Binding the Strands and Loop of the Thioesterase YigI

A binder that lies across β-strands must cover exposed nonpolar side chains while compensating the nearby polar groups for the water they lose. This site on the medium/long-chain acyl-CoA thioesterase YigI posed that problem, with aromatic and aliphatic groups set among charged residues and beside a short, hydroxyl-bearing loop.

Target sequence: MEFPVHIPFVELLGFELLRWENDEAEIRFDARSEHQNSFSVVHGGALMTLLDVAMAHAARSGHPELGAVTIEMKTSFMQAARGPLLAKARVLHRSATMAFVEARVLDAEGALCCHASGTFKCIRRLPVGAKASQALNGAAPVQTD

Starting minibinder, 70 residues: GLDELIDPEAYLANPRNRRLFRAMLRSTGAETPEEVERFLRRYAEDDPDLQEAYRALRADPERMLELARQ

Co-folded model of the target and the binder:
Amino acid sequence: MEFPVHIPFVELLGFELLRWENDEAEIRFDARSEHQNSFSVVHGGALMTLLDVAMAHAARSGHPELGAVTIEMKTSFMQAARGPLLAKARVLHRSATMAFVEARVLDAEGALCCHASGTFKCIRRLPVGAKASQALNGAAPVQTD
Amino acid sequence: GLDELIDPEAYLANPRNRRLFRAMLRSTGAETPEEVERFLRRYAEDDPDLQEAYRALRADPERMLELARQ
């Protein structure tokens, strides 16, 4: 399925959104050679992006009127990630404005390659079609010290 | 407001509160009372659920974390 908003970095990497409902999200990533190091292992940065996007869509979970701003995430790398990958994210719990989320990346054999946990601030986006609604993917106005 | 305190044991006796607070600890990676307080101080003002957690944490930060981790 298509991502609910245009995200140029996601398009550059070639993520495919499979679902984002019921506090969950799944993204397929068929990594190409340019996403890999000299050992044919997917770069950690690409994996971190995959986990972040998956968790953000679990936090938004079928609600295109919500944006999700990453507050923190922590990633653990257990095994080298090669070949087609599947990211699965789920919300652990919600408060009124926050989602506490986790995700994992599995290879084609179902092996756990990496895991992340993340904290997301959920904010109301402008109505669909408003230009400001696309600013949420990097320009949310809510950041505090 | 955020200046009222809640007994940590009373707060965490509610399963929803306990699950919320534990999920917050897991996703933020906060380990010390100071780290948890920093997160809650920053994000509780507009979040009634986090306001209650913050009031319980402020009453006895060490005890709150001890109980949450049991």

In the starting design, the binder's helix 2 lay against target L92, H93 and F100, and helix 3 against target I71, M98, F100 and T119. The following loop and the start of helix 4 met the target's S95–T97 loop. All structures and binding outcomes here were predicted by computer rather than measured. At each step, a script made one or more replacements in the binder, working from the best design so far.

1. After S27->A in helix 2, the predicted affinity was far lower than that of the starting design. S27 had rested on target F100 and hydrogen-bonded to T119, and the variant had no reliable bound structure. Loss of the hydroxyl may have mattered in this sequence, although that did not establish a general need for it.

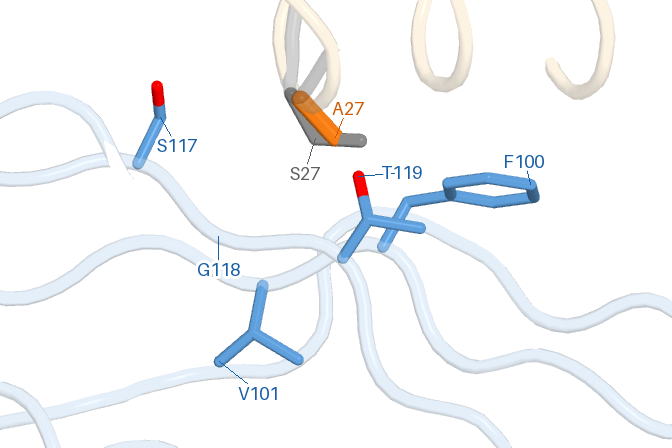
S27->A overlaid on the earlier design's pose, with the old side chain gray, the new one orange, and target residues including F100, S117 and T119 blue. Only one of the repeated predictions is pictured each time, with dashes for its possible hydrogen bonds; the text goes by what most predictions agree on, which may be fewer bonds.

2. I would call A23->Q in helix 2 neutral for predicted binding, and it was not kept. Glutamine touched target L92, H93 and F100, as alanine had. Binder R19 gained contact with H93, while binder R26 lost its packing on L92 and its salt bridge to target E102 but escaped the like charge of target R90. These changes may have cancelled out.

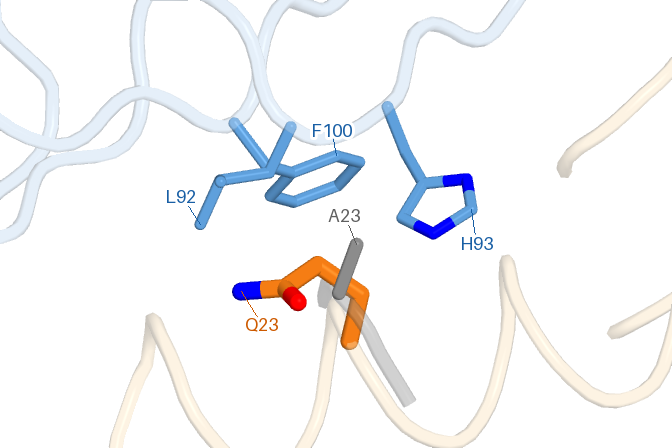
A23->Q beside target L92, H93 and F100.

3. With D47->E/L50->T, in the loop and helix 4, the binder was predicted to hold on far more loosely than the starting design. D47 had hydrogen-bonded to target S95 and T97 and to the backbone of A96 and T97, while L50 lay against S95. The variant could not be placed with confidence. Glutamate may have overreached, or threonine covered too little surface, but the effects were not separated.

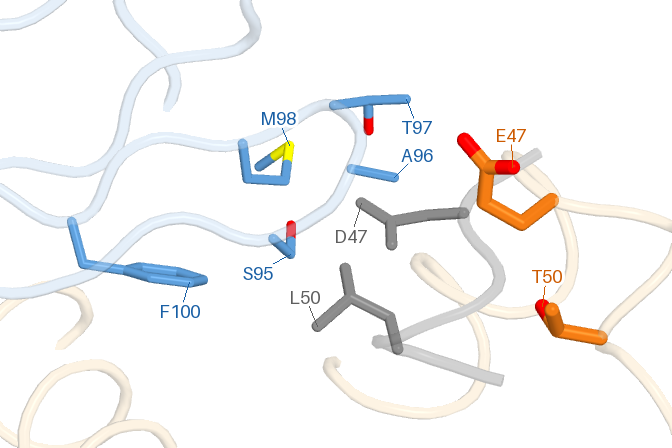
D47->E/L50->T overlaid on the earlier pose, near target S95, A96, T97 and M98.

4. After Y43->H in helix 3, the computed affinity was far lower, leaving the starting design in place. Tyrosine had leaned on target I71 and M98, and no dependable pose emerged with histidine. The smaller, more polar ring may have covered that patch poorly in this particular sequence.

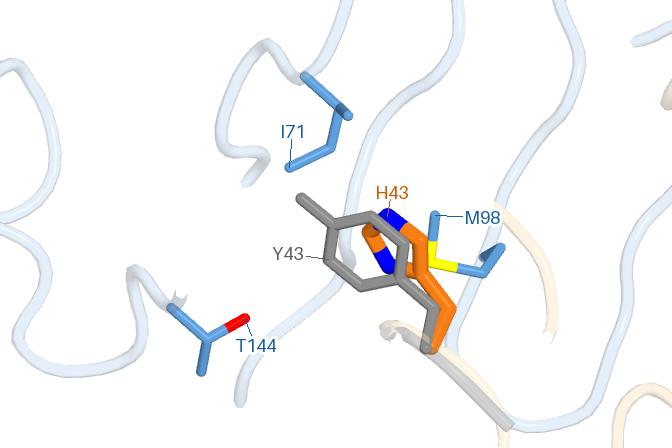
Y43->H overlaid on the earlier pose, near target I71 and M98.

5. I would call S27->A/D46->R, in helix 2 and the loop after helix 3, a winner for predicted binding, and it became the best design so far. A27 still met target F100, and its backbone hydrogen-bonded to S117, while the bond to T119 was gone. R46 gave up aspartate's salt bridge to target K121 and only grazed T97. Binder R16 gained contact with target H93, and binder Y43 left M98. Since A27 alone had fared badly, arginine apparently changed how it was accommodated, though the contacts did not show how.

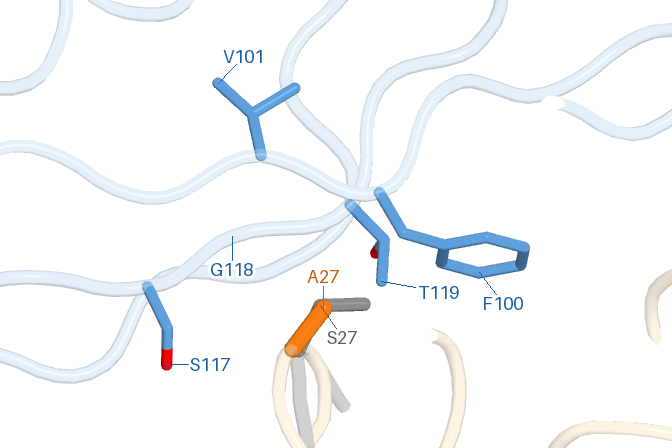
S27->A beside target F100, S117 and T119.

6. After P48->G at the start of helix 4, the binder was expected to hold on more loosely than the best design so far. Either residue only brushed target A96, and binder Y43 and L50 even gained contact with target M98, so the contacts did not explain the decline. Proline restricts the backbone and may have steadied the neighbouring D47 and D49 better than flexible glycine did.

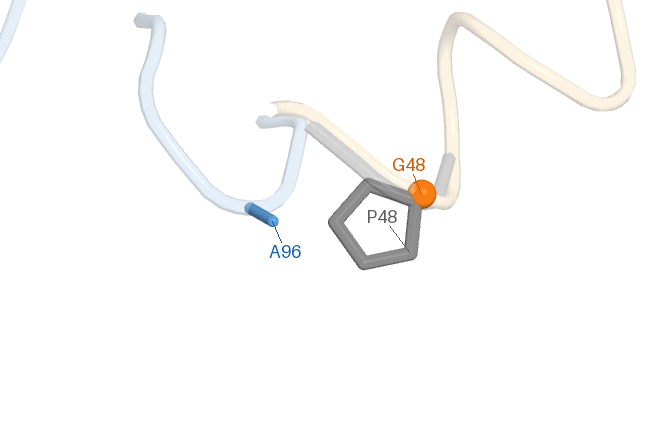
P48->G beside target A96.

7. After L20->V/A23->V in helix 2, the modelled affinity was far lower. L20 had covered target H93, S95 and F100, with A23 close against L92 and H93, and the variant found no convincing placement. Valine is shorter than leucine, bulkier than alanine and less suited to a helix than both, so either replacement could have been responsible.

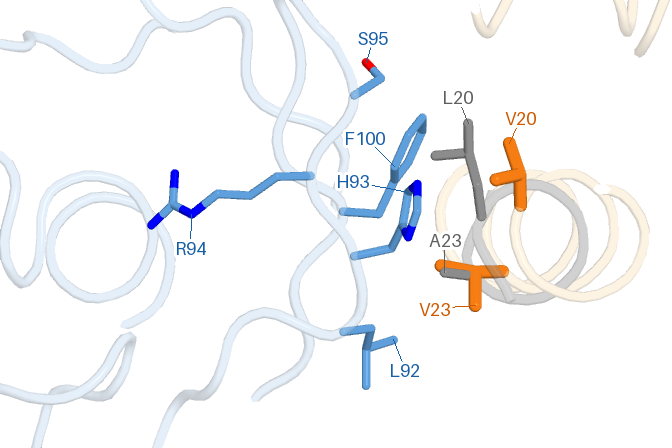
L20->V/A23->V with target L92, H93, S95 and F100.

8. I would call A23->I/L57->F, in helices 2 and 4, a heavy loser for predicted binding. A23 had faced target L92 and H93, whereas L57 had no lasting contact, and the new pose was uncertain. Glutamine had been tolerated at position 23, so branching next to the backbone seemed a likelier problem than size alone. F57 might also have disturbed the binder's own packing.

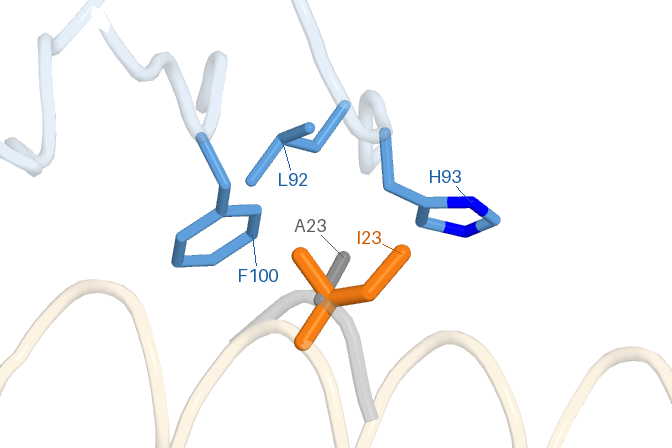
A23->I beside target L92, H93 and F100.

9. With M24->Y in helix 2, the predicted hold was far looser than that of the best design so far. Methionine had rested on target F100, and the tyrosine variant gave no trustworthy complex. A flexible thioether chain can mould itself to an aromatic ring, and a rigid phenol probably could not fit the same space.

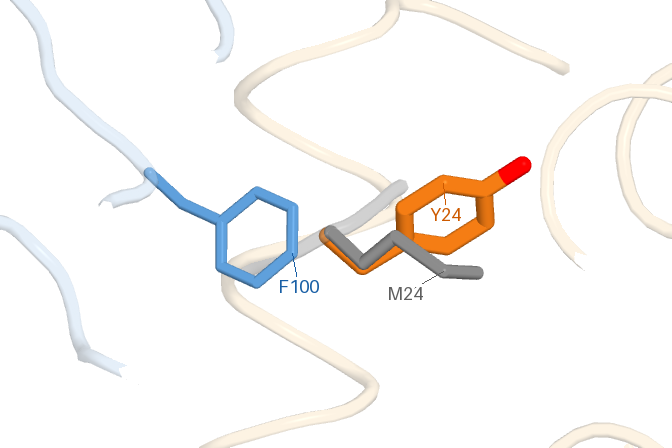
M24->Y beside target F100.

10. After Y43->H, now made alongside A27 and R46, the predicted affinity was higher, and this became the best design so far. Tyrosine had touched target I71 in this background, whereas histidine settled on M98. Binder L50 also reached M98, while binder R16 lost its packing on target H93. The smaller ring may have let helices 3 and 4 close around the methionine. The contrast with step 4 suggested that this benefit depended on the surrounding sequence.

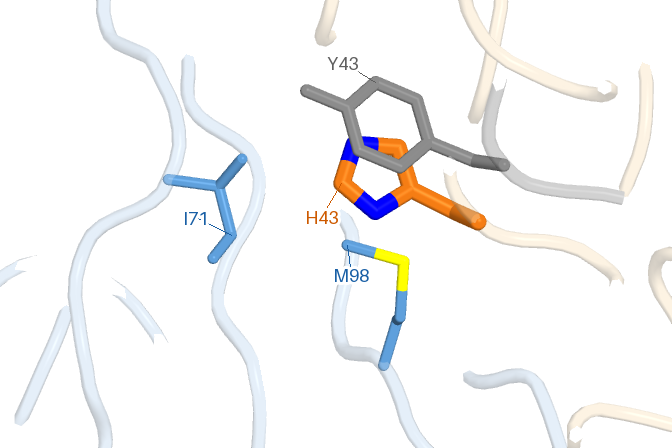
Y43->H with target I71 and M98.

11. I would call E45->D, in the loop after helix 3, neutral for computed binding, and E45 was retained. Neither residue engaged the target consistently, so shortening the side chain while keeping its charge presumably changed little.

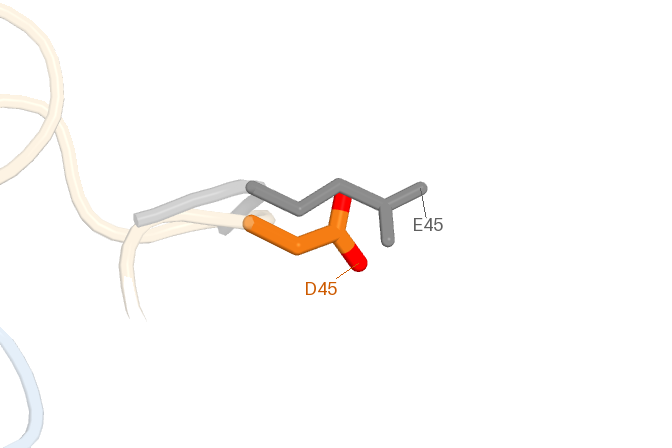
E45->D, with no target residue near enough to draw.

12. After L20->Y/D47->Y, in helix 2 and the loop, the binder was predicted to hold on far more loosely than the best design so far. No bound arrangement could be assigned with confidence. Y20 may have crowded target H93 and F100, where leucine had fitted, and Y47 was unlikely to reproduce the compact carboxylate's hydrogen bonds to the S95–T97 loop. Neither was tested alone.

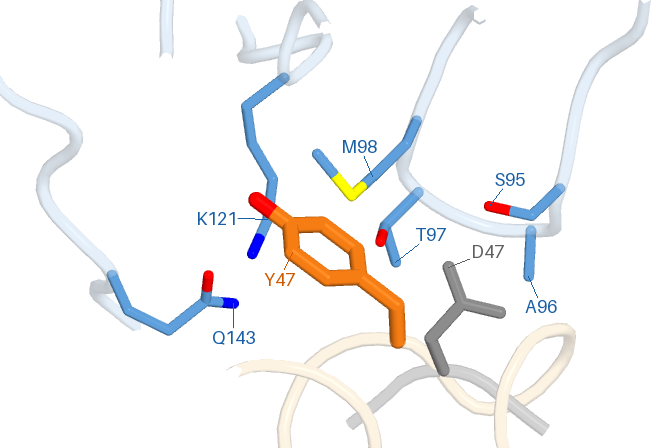
D47->Y overlaid on the earlier pose, near target S95, A96 and T97.

13. After the loop replacements E45->D/R46->D, the modelled affinity was about the same, and the pair was not adopted. Position 45 stayed clear of the target, while D46 exchanged arginine's glancing contact with T97 for the original salt bridge to target K121. Arginine thus appeared dispensable in this background. The bridge brought no evident gain, perhaps because water competes well for exposed charges.

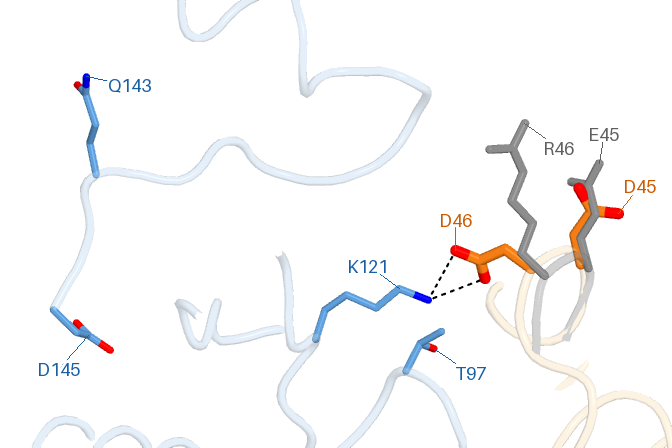
E45->D/R46->D with target T97, K121, Q143 and D145.

14. I would call R16->F in helix 2 a loser for predicted binding, by a wide margin. Arginine had only skimmed target H93 and R94, yet the variant had no well-defined pose. Such slight contacts did not explain the loss, although the binder may have needed a polar residue at this edge.

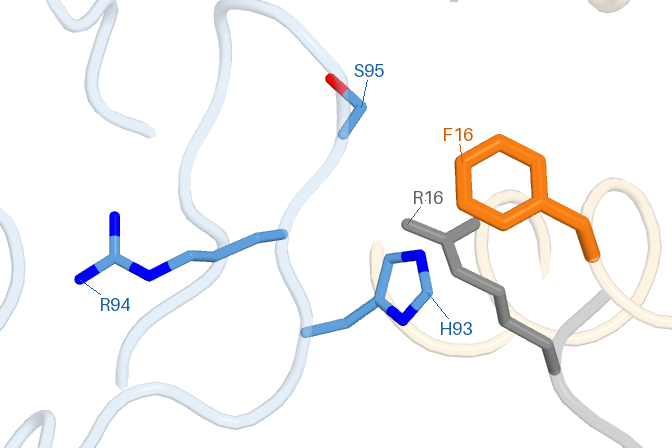
R16->F near target H93, R94 and S95.

15. With R42->A/A53->M, in helices 3 and 4, the expected hold was far looser than that of the best design so far. Neither original residue had a persistent target contact, and the variant could not be reliably positioned. The interface offered no explanation, leaving an effect on the binder's own structure as one possibility.

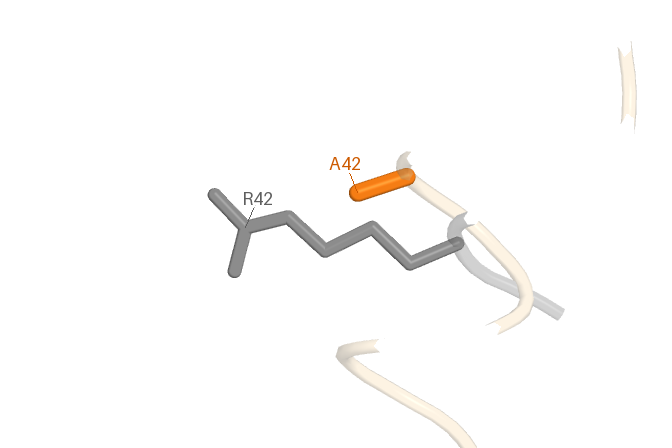
R42->A, with no target residue close enough to show.

16. After R19->L in helix 2, the computed affinity was far lower. Arginine had made only marginal contact with target H93, and the leucine variant's placement was uncertain. As in step 14, a peripheral charge had become nonpolar, but the contacts did not account for so large an effect.

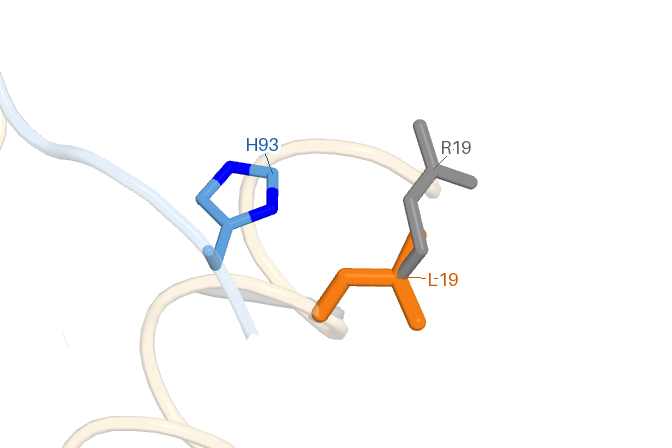
R19->L overlaid on the earlier pose, near target H93.

17. I would call E31->R/A53->M, in the loop after helix 2 and in helix 4, neutral for predicted binding, and it was not carried forward. Neither position made sustained contact with the target before or after. The tolerance of M53 here pointed toward loss of R42 as the trouble in step 15, without proving it.

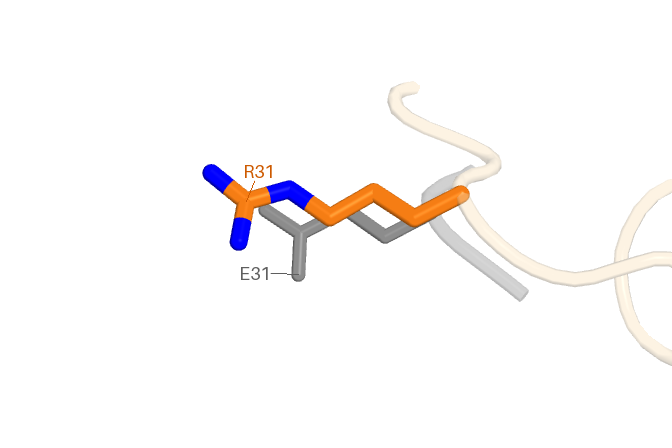
E31->R, with no target residue within drawing range.

18. After H43->D/R46->K, in helix 3 and the following loop, the binder was predicted to hold on far more loosely than the best design so far. D43 formed a salt bridge with target K121, but the packing of both H43 and binder L50 on target M98 disappeared. K46 grazed T97 much as arginine had. The new charge pair probably failed to repay the uncovering of methionine, although a contribution from lysine could not be excluded.

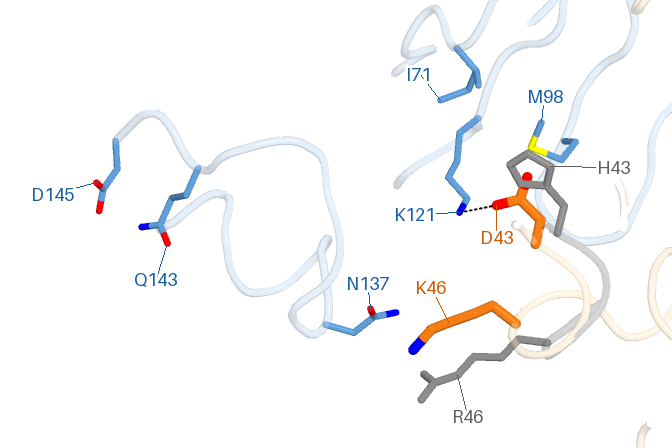
H43->D/R46->K with target I71, M98 and K121.

The best design overall came from step 10. It carried S27->A/Y43->H/D46->R and was predicted to bind far better than the starting design, with a confidently modelled interface.

Final sequence: GLDELIDPEAYLANPRNRRLFRAMLRATGAETPEEVERFLRRHAERDPDLQEAYRALRADPERMLELARQ

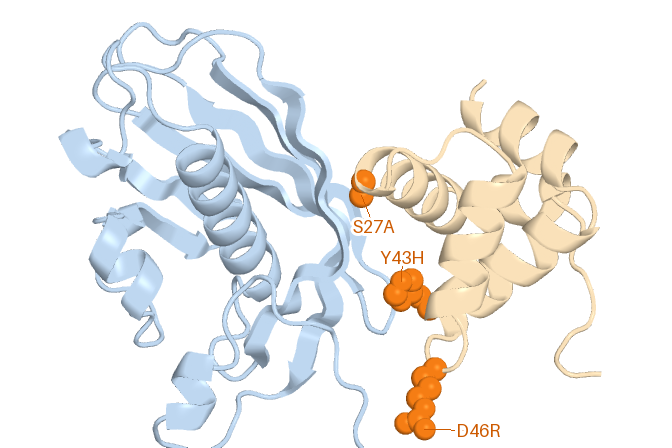
The final complex, with the target pale blue, the binder pale orange, and the side chains changed by S27->A/Y43->H/D46->R as orange spheres.

The predictions favored nonpolar cover for target F100, supplied by binder L20, M24, A27 and F39, together with packing on target M98 by F39, H43 and L50. Alanine or glutamine suited binder position 23, against target L92 and H93. Among the polar contacts of the best design, binder R26 paired with target E102, and the short carboxylate of binder D47 hydrogen-bonded to the S95–T97 loop, supported by D49 and preferably with proline between them. A27 and H43 were favored only in combination with other replacements, while position 46 could carry either charge in a suitable background.

The predictions argued against tyrosine at binder position 24, glycine at 48, and nonpolar substitutes for R16 or R19. Less certainly, because the replacements came in pairs, they disfavored β-branched residues at 20, 23 and 50, tyrosine at 20, larger residues at 47, loss of R42, and giving up the packing on target M98 for a salt bridge to K121.